A proline in a surface loop, followed directly by a glutamate, marked one edge of the binding site on the target, a flavin reductase family protein from Oricola. The binder was a 64-residue miniprotein. All structures and binding effects described here were predicted by computation, and none was measured.

Target sequence: MLREAFLDAMSLTAATVTVVTTDGPAGRAGVTVSAMTPVAADGDSPTILVCINAASRSVQSILENGRFCLNILREDQQAVADAFAGRLPEFSEDKFACAHWLDTPTGSPRLKGALAALDCHVGSAHRQDTHHVIFGSVGTITRGAHGDPLVHCNRAYRTLGGHGAGIARRKAS

Starting binder: SKRLNKIYIPFMDANRGLTLKQTLAKLREEHRRTGIITDAELAKMEERIRHMYADMANLGFYPT

Backbone model:
């Protein structure tokens, strides 16, 4: 009852969809993550955190490599989110085949066309029950072309939309 | 492998919306009935399915 009520309540919140990637001694891996938040912009470097299910193969690689890239997806990159969320069986052997990837200073793959990519070193990590809470120290930020983020809300992908299309009816073309 | 993908992809497409336990149970039943794949290939498919469901859990708070 409490668990189900919690999941229902969390389903009402909107989250930016990201793909967290890594490469290094433990190999190349990645996973779609919506549990991401900025922590602080101050200090020696900015910090963010992500929460990743401990059963995901990618979390072990991220922790062992000690690095990751946080790729913030644009609204037209739902197929990439699906691939890294395990929803596209044709990419199950190599999720990275779904898109084009670029280099970063850490070597963690950066998604071509993402809104932004935050190349990070793993700071600290904490296992909380079924999940790892992983802090990242942001070293390099790459901005992509201007656009709107891919959002997840009400158990579905959403876009921000709202050039007035649903609020004020168009009067002239 | 290319052969395993030709079995895996249609299987997963046909069984969308199931839980992890339901998907594994269905795969094991079909393996028992048809015998098309080896026991080693079954184990590889099960591992792949488990990892895919774990990855799905990172998008929102979907139960598995």
């Amino acid at each position: 009852m409490l668990r189900e009520a919690f999941l229902d309540a969390m389903s009402l919140t909107a989250a930016t969809v990201t793909v967290v990637t890594t490469d290094g001694p433990a190999g190349r891996a990645g996973v779609t993550v919506s549990a991401m938040t900025p922590v602080a912009a101050d200090g020696d470097s900015p910090t963010i955190l992500v929460c990743i299910n401990a059963a995901s193969r990618s979390v072990q690689s991220i922790l062992e490599n000690g690095r990751f890239c946080l790729n913030i997806l644009r609204e037209d990159q739902q197929a990439v989110a699906d691939a890294f969320a395990g929803r596209l069986p044709e990419f199950s052997e190599d999720k990275f085949a779904c898109a084009h990837w670029l280099d970063t200073p850490t070597g963690s793959p950066r998604l071509k066309g993402a809104l932004a990519a935050l190349d990070c070193h793993v700071g600290s990590a904490h296992r909380q029950d079924t999940h790892h809470v992983i802090f990242g120290s942001v070293g390099t930020i790459t901005r992509g072309a201007h656009g709107d983020p891919l959002v997840h809300c009400n158990r579905a992908y959403r876009t921000l939309g709202g050039h007035g299309a649903g609020i004020a009816r168009r009067k002239a073309s | 492998s290319k052969r395993l993908n030709k079995i895996y992809i249609p299987f997963m497409d046909a069984n969308r919306g199931l839980t992890l336990k339901q998907t594994l149970a269905k795969l094991r039943e079909e393996h028992r009935r048809t015998g098309i794949i080896t026991d080693a290939e079954l184990a590889k498919m099960e591992e792949r399915i488990r990892h895919m469901y774990a990855d799905m859990a990172n998008l929102g708070f979907y139960p598995t």

In the starting model, Tyr8, Ile9 and Met12 of binder helix 1 gathered around that proline, target Pro89. Helix 3 ran past target Arg57 and brought binder Asp55 and Asn58 against target Val31 and Ser56. The following loop placed binder Leu59 among target Val17, Thr32, His152 and Tyr157.

The first mutant, Asp13→Tyr, replaced a helix 1 residue that only grazed target Pro89. It ranked higher than the start and became the current lead. The tyrosine lay against target Pro89 and Glu90 and hydrogen-bonded to the latter. The ring probably helped by covering the proline, while also removing a negative charge near the glutamate.

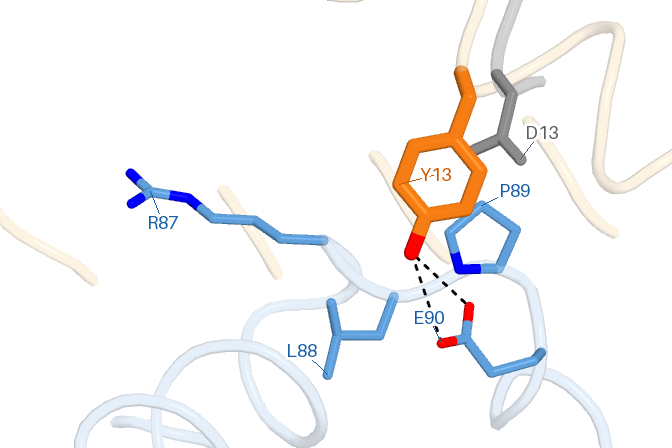
Asp13→Tyr is shown with the old side chain in gray, the new one in orange, and target Arg87, Leu88, Pro89 and Glu90 in blue. The close-ups each come from a single predicted structure, whose polar contacts are dashed; some don't hold up in repeat predictions, and the text doesn't count them.

Leu59→Val shortened the loop residue that touched target Val17, Thr32, His152 and Tyr157. Computed binding went down. Valine gained a backbone hydrogen bond to His152 but no longer reached Val17 or Tyr157, suggesting that this pocket needed the length of leucine.

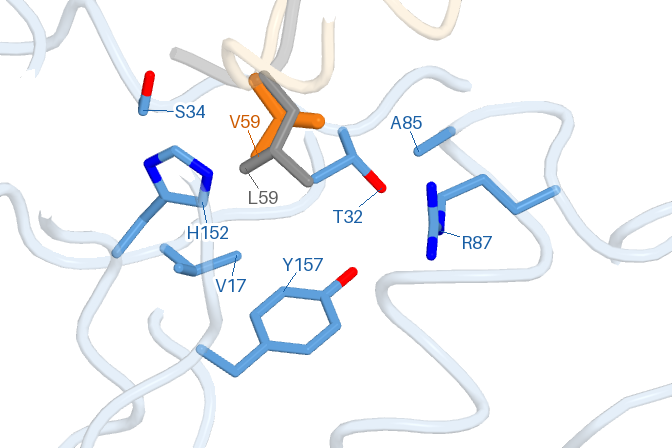
Leu59→Val is shown among target Val17, Thr32, His152 and Tyr157.

Tyr8→Ser + Leu59→Asp altered the same leucine along with a tyrosine that rested on target Pro89 and Ser92. The mutant ranked far lower than the current lead and could not be placed reliably on the target. Burying a carboxylate in a largely nonpolar pocket was a plausible cost, although the loss of the ring may also have mattered.

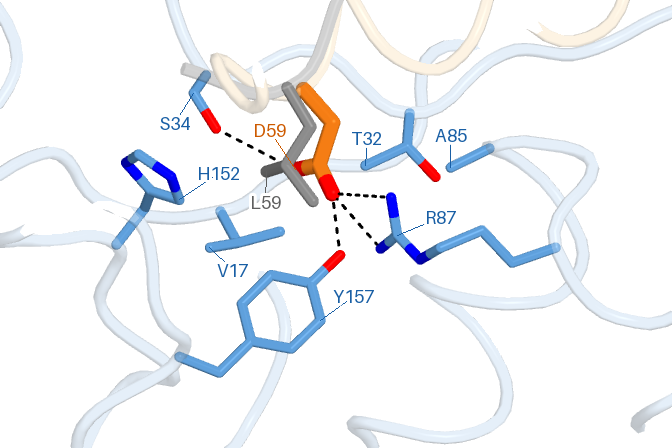
Leu59→Asp is shown with target Val17, Thr32, His152 and Tyr157.

His51→Asp changed a helix 3 residue that lay against target Arg57 and hydrogen-bonded to it. The ranking was essentially unchanged, and the substitution was not kept. Aspartate formed a salt bridge with Arg57, apparently trading one polar contact for another of similar worth.

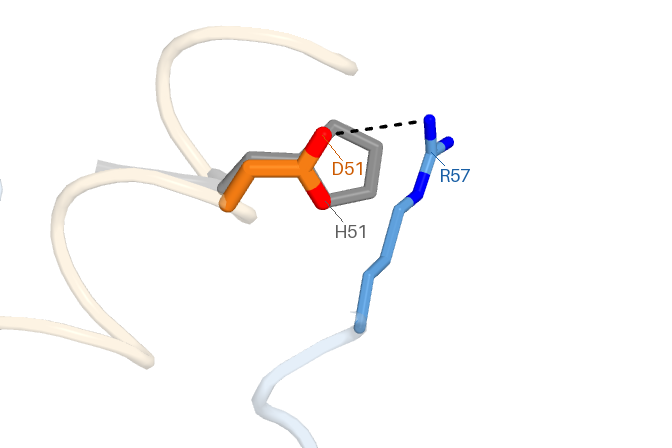
His51→Asp is shown beside target Arg57.

In Met52→Ala + Pro63→Arg, the methionine had touched target Gly86, Pro89 and Ser92, whereas the proline had no stable partner. Computed binding went up, making this the current lead. Ala52 retained only the Gly86 contact, and Arg63 formed a salt bridge with target Asp8 while lying near the like-charged target Arg155. Binder Ala54 and Asn58 gained hydrogen bonds to target Ser56. The smaller residue may have let helix 3 settle more favorably, but neither substitution was tested alone.

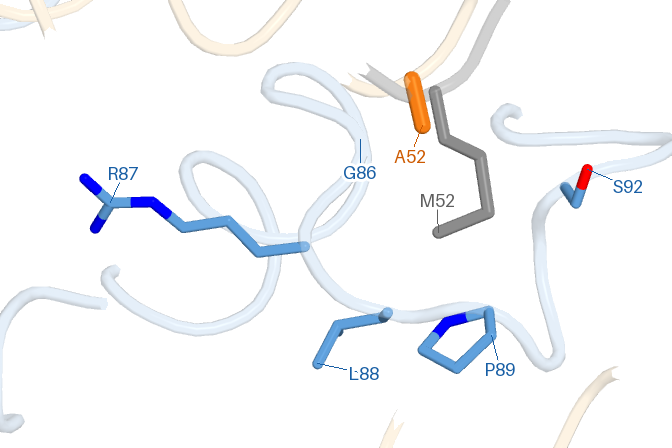
Met52→Ala is shown with target Gly86, Pro89 and Ser92.

The next mutant was Ala52→His + Asp55→Leu + Asn58→Ser + Arg63→Tyr. Besides the two residues just installed, it replaced Asp55, which paired with target Lys95 and hydrogen-bonded to Ser56, and Asn58, which hydrogen-bonded to target Ser34, Asn53 and Ser56. It ranked far worse, and no dependable binding mode emerged. Disruption of this polar network was a likely cause, though no single substitution could be blamed.

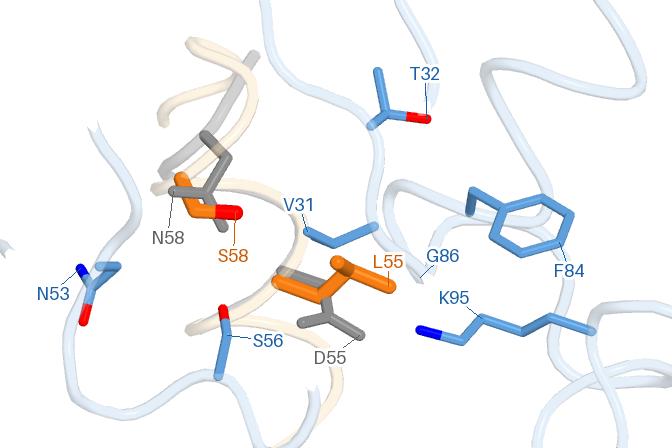
Asp55→Leu and Asn58→Ser are overlaid on the earlier design's pose, near target Val31, Asn53, Ser56 and Lys95.

Asn5→Arg + Thr38→Ser + Arg48→Lys + His51→Asp followed. Asn5 had hydrogen-bonded to target Glu93, Arg48 had touched target Ser92 and Glu93, His51 had met target Arg57, and Thr38 had made no lasting contact. The combination ranked better and was carried forward as the current lead. Arg5 lay against target Glu90 and hydrogen-bonded to its backbone, while Ser38 stayed out of the interface. Lys48 kept the hydrogen bond to Ser92 and formed a salt bridge with Glu93, as Asp51 did with Arg57. Better charge pairing may explain the gain, but Asp51 alone had been neutral earlier, which pointed to the other substitutions or to a joint effect.

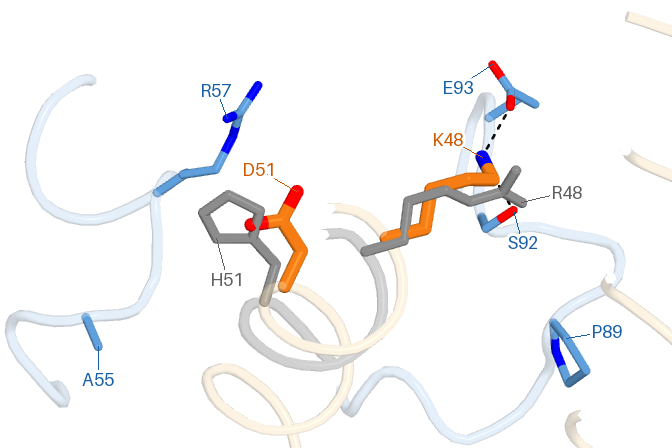
Arg48→Lys and His51→Asp are shown with target Arg57, Ser92 and Glu93.

Asn58→Val replaced the residue that sat against target Val31 and Ile52 and hydrogen-bonded to Ser34, Asn53 and Ser56. Computed binding dropped sharply. Valine touched target Val31, Val33 and Ile52 but made none of those hydrogen bonds, and binder Leu59 lost contact with target Val17. Nonpolar packing seemed a poor exchange for the polar network.

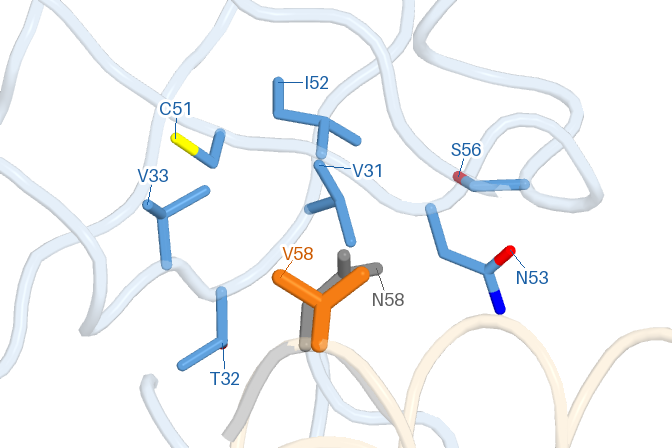
Asn58→Val is shown among target Val31, Val33, Ile52, Asn53 and Ser56.

Tyr8→Ile + Asp55→Ala + Leu59→Ile + Gly60→Thr changed residues that contacted, respectively, target Pro89, Lys95, the pocket at Tyr157, and Ser34. This mutant ranked far below the current lead, and its position on the target was uncertain. Loss of the aspartate's charge or crowding by β-branched side chains in the loop could have contributed.

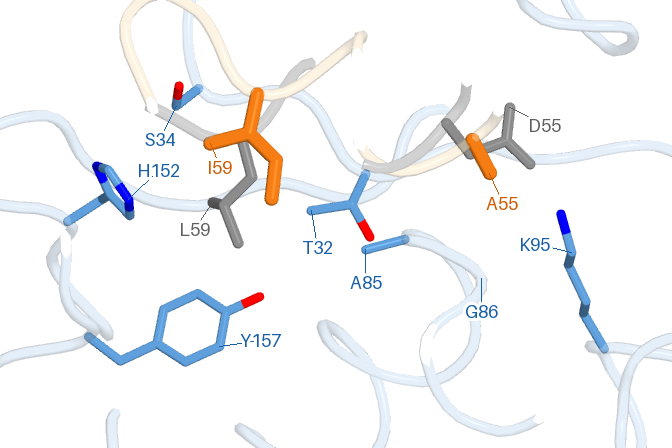
Leu59→Ile and Asp55→Ala are shown with target Thr32, Ala85, Lys95, His152 and Tyr157.

Asp55→Phe changed only the aspartate, which lay against target Val31 and Ala85 while bonding to Ser56 and Lys95. Computed binding went down steeply, and no credible complex was obtained. A phenyl ring could supply neither polar interaction and was probably too bulky for the space.

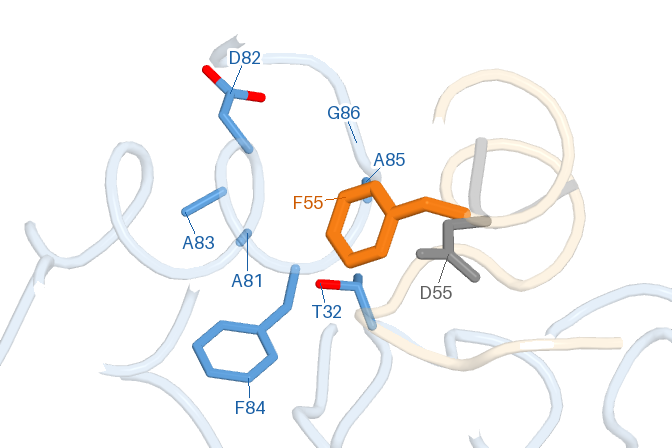
Asp55→Phe is overlaid on the earlier design's pose, near target Thr32, Phe84, Ala85 and Gly86.

Asp55→Glu lengthened the same partner of target Ser56 and Lys95 by one methylene. The mutant ranked lower. Glutamate kept the salt bridge but lost the hydrogen bond to Ser56, and binder Ala54 and Asn58 also lost backbone hydrogen bonds to the target. Charge alone therefore appeared insufficient, with the shorter side chain better matched to the site.

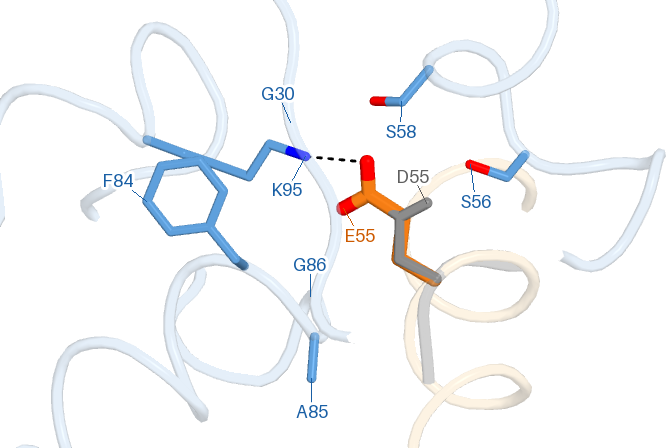
Asp55→Glu is shown with target Ser56, Ala85 and Lys95.

Met56→Arg exchanged a residue that touched target Gly86 and Arg87 and shared a main-chain hydrogen bond with Ala85. Computed binding held about level, and methionine was retained. The arginine preserved the main-chain bond and lay against Arg87 despite their like charges. The position may have been tolerant because that bond did not depend on the side chain.

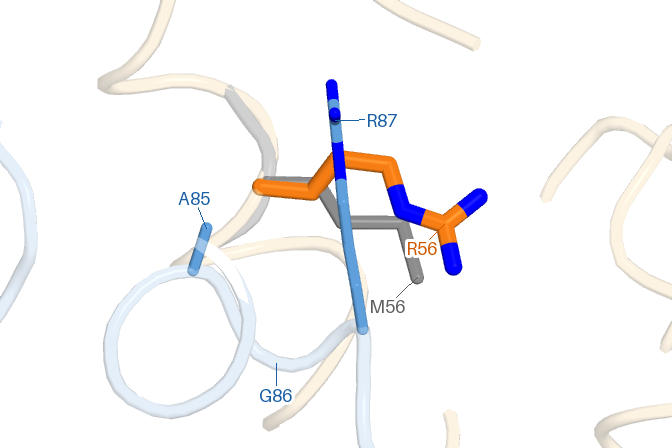
Met56→Arg is shown beside target Ala85, Gly86 and Arg87.

Glu47→Lys reversed the charge of a residue that formed a salt bridge with target Arg57. It ranked about the same as the current lead, which stayed in place. The lysine put a positive charge close to Arg57, so the contacts did not readily explain the result. Binder Asp51 may have been a sufficient partner for that arginine.

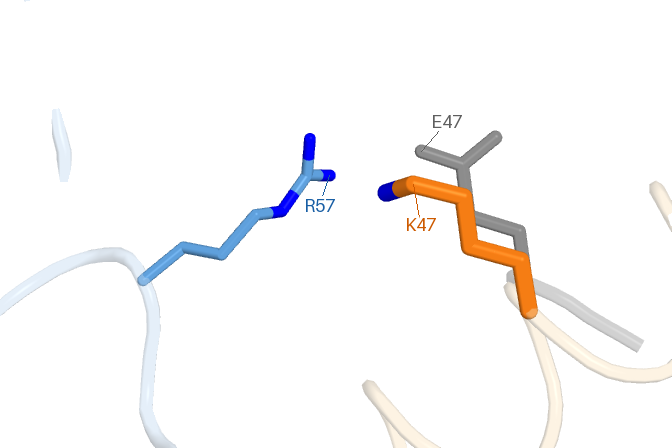
Glu47→Lys is shown next to target Arg57.

Met12→Ala + Tyr13→Asp + Asp51→His + Arg63→Ala altered two residues lying on target Pro89, one paired with target Arg57, and an arginine that by now had no persistent contact. The mutant ranked much worse. Ala12 still touched Pro89, but Asp13 only brushed it and lacked the tyrosine's contacts with target Glu90. His51 hydrogen-bonded to Arg57, and Ala63 skimmed target Arg3 and Leu7. Thinner coverage of the proline loop was a likely factor, consistent with the first mutant, although the four effects were not separated.

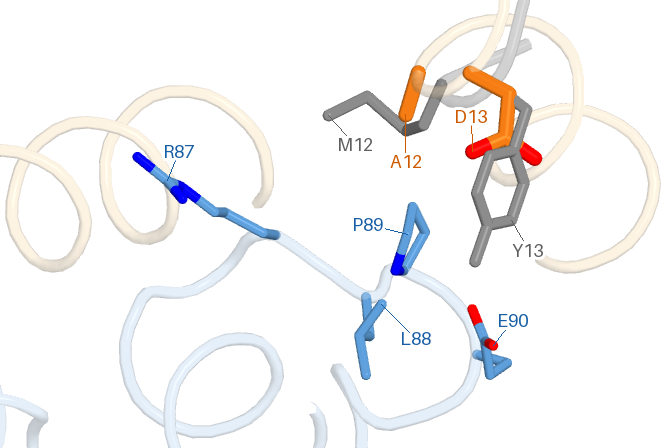
Tyr13→Asp and Met12→Ala are shown with target Arg87, Leu88, Pro89 and Glu90.

Arg63→Gln changed that unengaged arginine by itself. The ranking hardly moved, and the current lead was kept. Glutamine likewise found no regular partner, suggesting that this side chain contributed little.

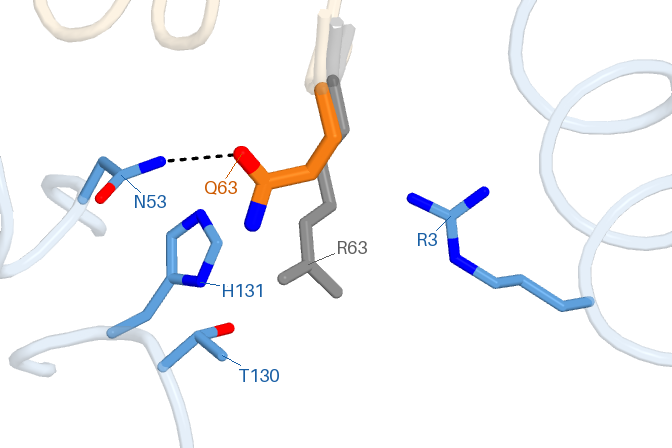
Arg63→Gln is shown with target Arg3, Asn53, Thr130 and His131.

Asn58→Phe put an aromatic ring in place of the hydrogen-bonding partner of target Ser34, Asn53 and Ser56. Computed binding went down. The ring touched target Val17, Thr32, Ser34, Ala85, His152 and Tyr157, and a backbone hydrogen bond to Ser34 survived, but the bonds to Asn53 and Ser56 were gone. Binder Leu59 lost its contact with Val17 and Gly60 its bond to Ser34, so the ring probably competed with the leucine for its pocket.

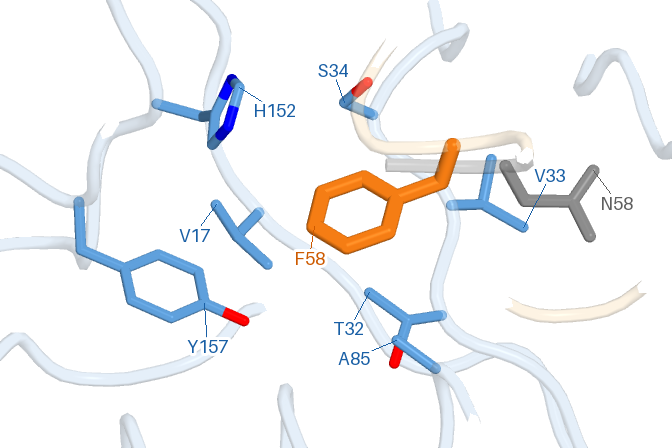
Asn58→Phe is shown among target Val17, Thr32, Ser34, His152 and Tyr157.

Tyr13→Trp + Asp55→Tyr enlarged both the ring on target Pro89 and Glu90 and the residue bonded to target Ser56 and Lys95. The pair ranked far lower and gave no well-defined binding mode. The result resembled that of phenylalanine at position 55, making the new tyrosine the likelier cause, while the effect of tryptophan remained unknown.

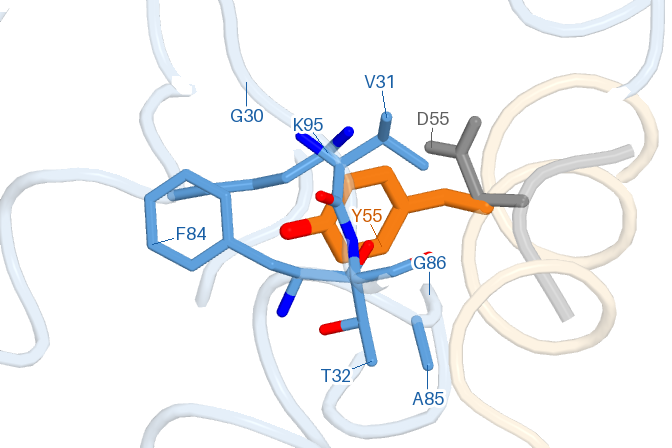
Asp55→Tyr is overlaid on the earlier design's pose, near target Val31, Ala85 and Lys95.

The best design overall was the seventh mutant, which had accumulated Asn5→Arg + Asp13→Tyr + Thr38→Ser + Arg48→Lys + His51→Asp + Met52→Ala + Pro63→Arg. It ranked far higher than the start, and its interface was predicted with confidence.

Final binder: SKRLRKIYIPFMYANRGLTLKQTLAKLREEHRRTGIISDAELAKMEEKIRDAYADMANLGFYRT

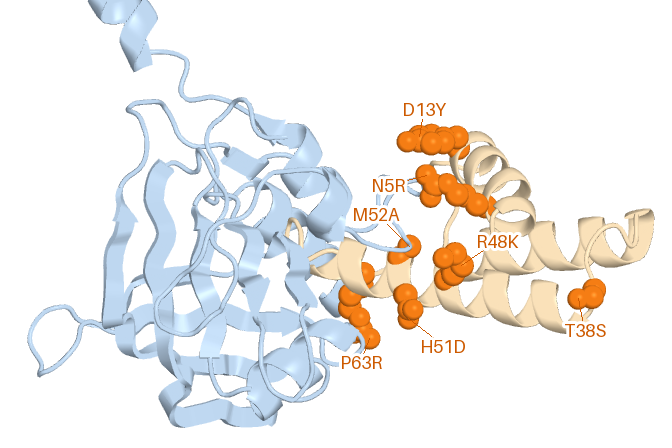
The final complex is shown with the target in pale blue, the binder in pale orange, and side chains that differ from the start as orange spheres.

Overall, the predictions favored a binder built around three residues. Asp55 offered a short acidic side chain to target Ser56 and Lys95, Asn58 fitted a small amide into the hydrogen-bond network at target Ser34, Asn53 and Ser56, and Leu59 extended a nonpolar side chain to target Val17 and Tyr157. Every mutant that altered one of them ranked lower, even with substitutions as mild as Asp55→Glu or Leu59→Val.

Around this core, the models preferred tyrosine at binder position 13, covering target Pro89 and Glu90. A small residue at 52, basic residues at 5 and 48 facing target Glu90 and Glu93, and aspartate at 51 were favored only as parts of combinations. Positions 47, 51, 56 and 63 tolerated the single substitutions tried. The predictions argued against longer or aromatic side chains at 55, nonpolar ones at 58, shorter ones at 59, and stripping away the helix 1 side chains that covered the proline.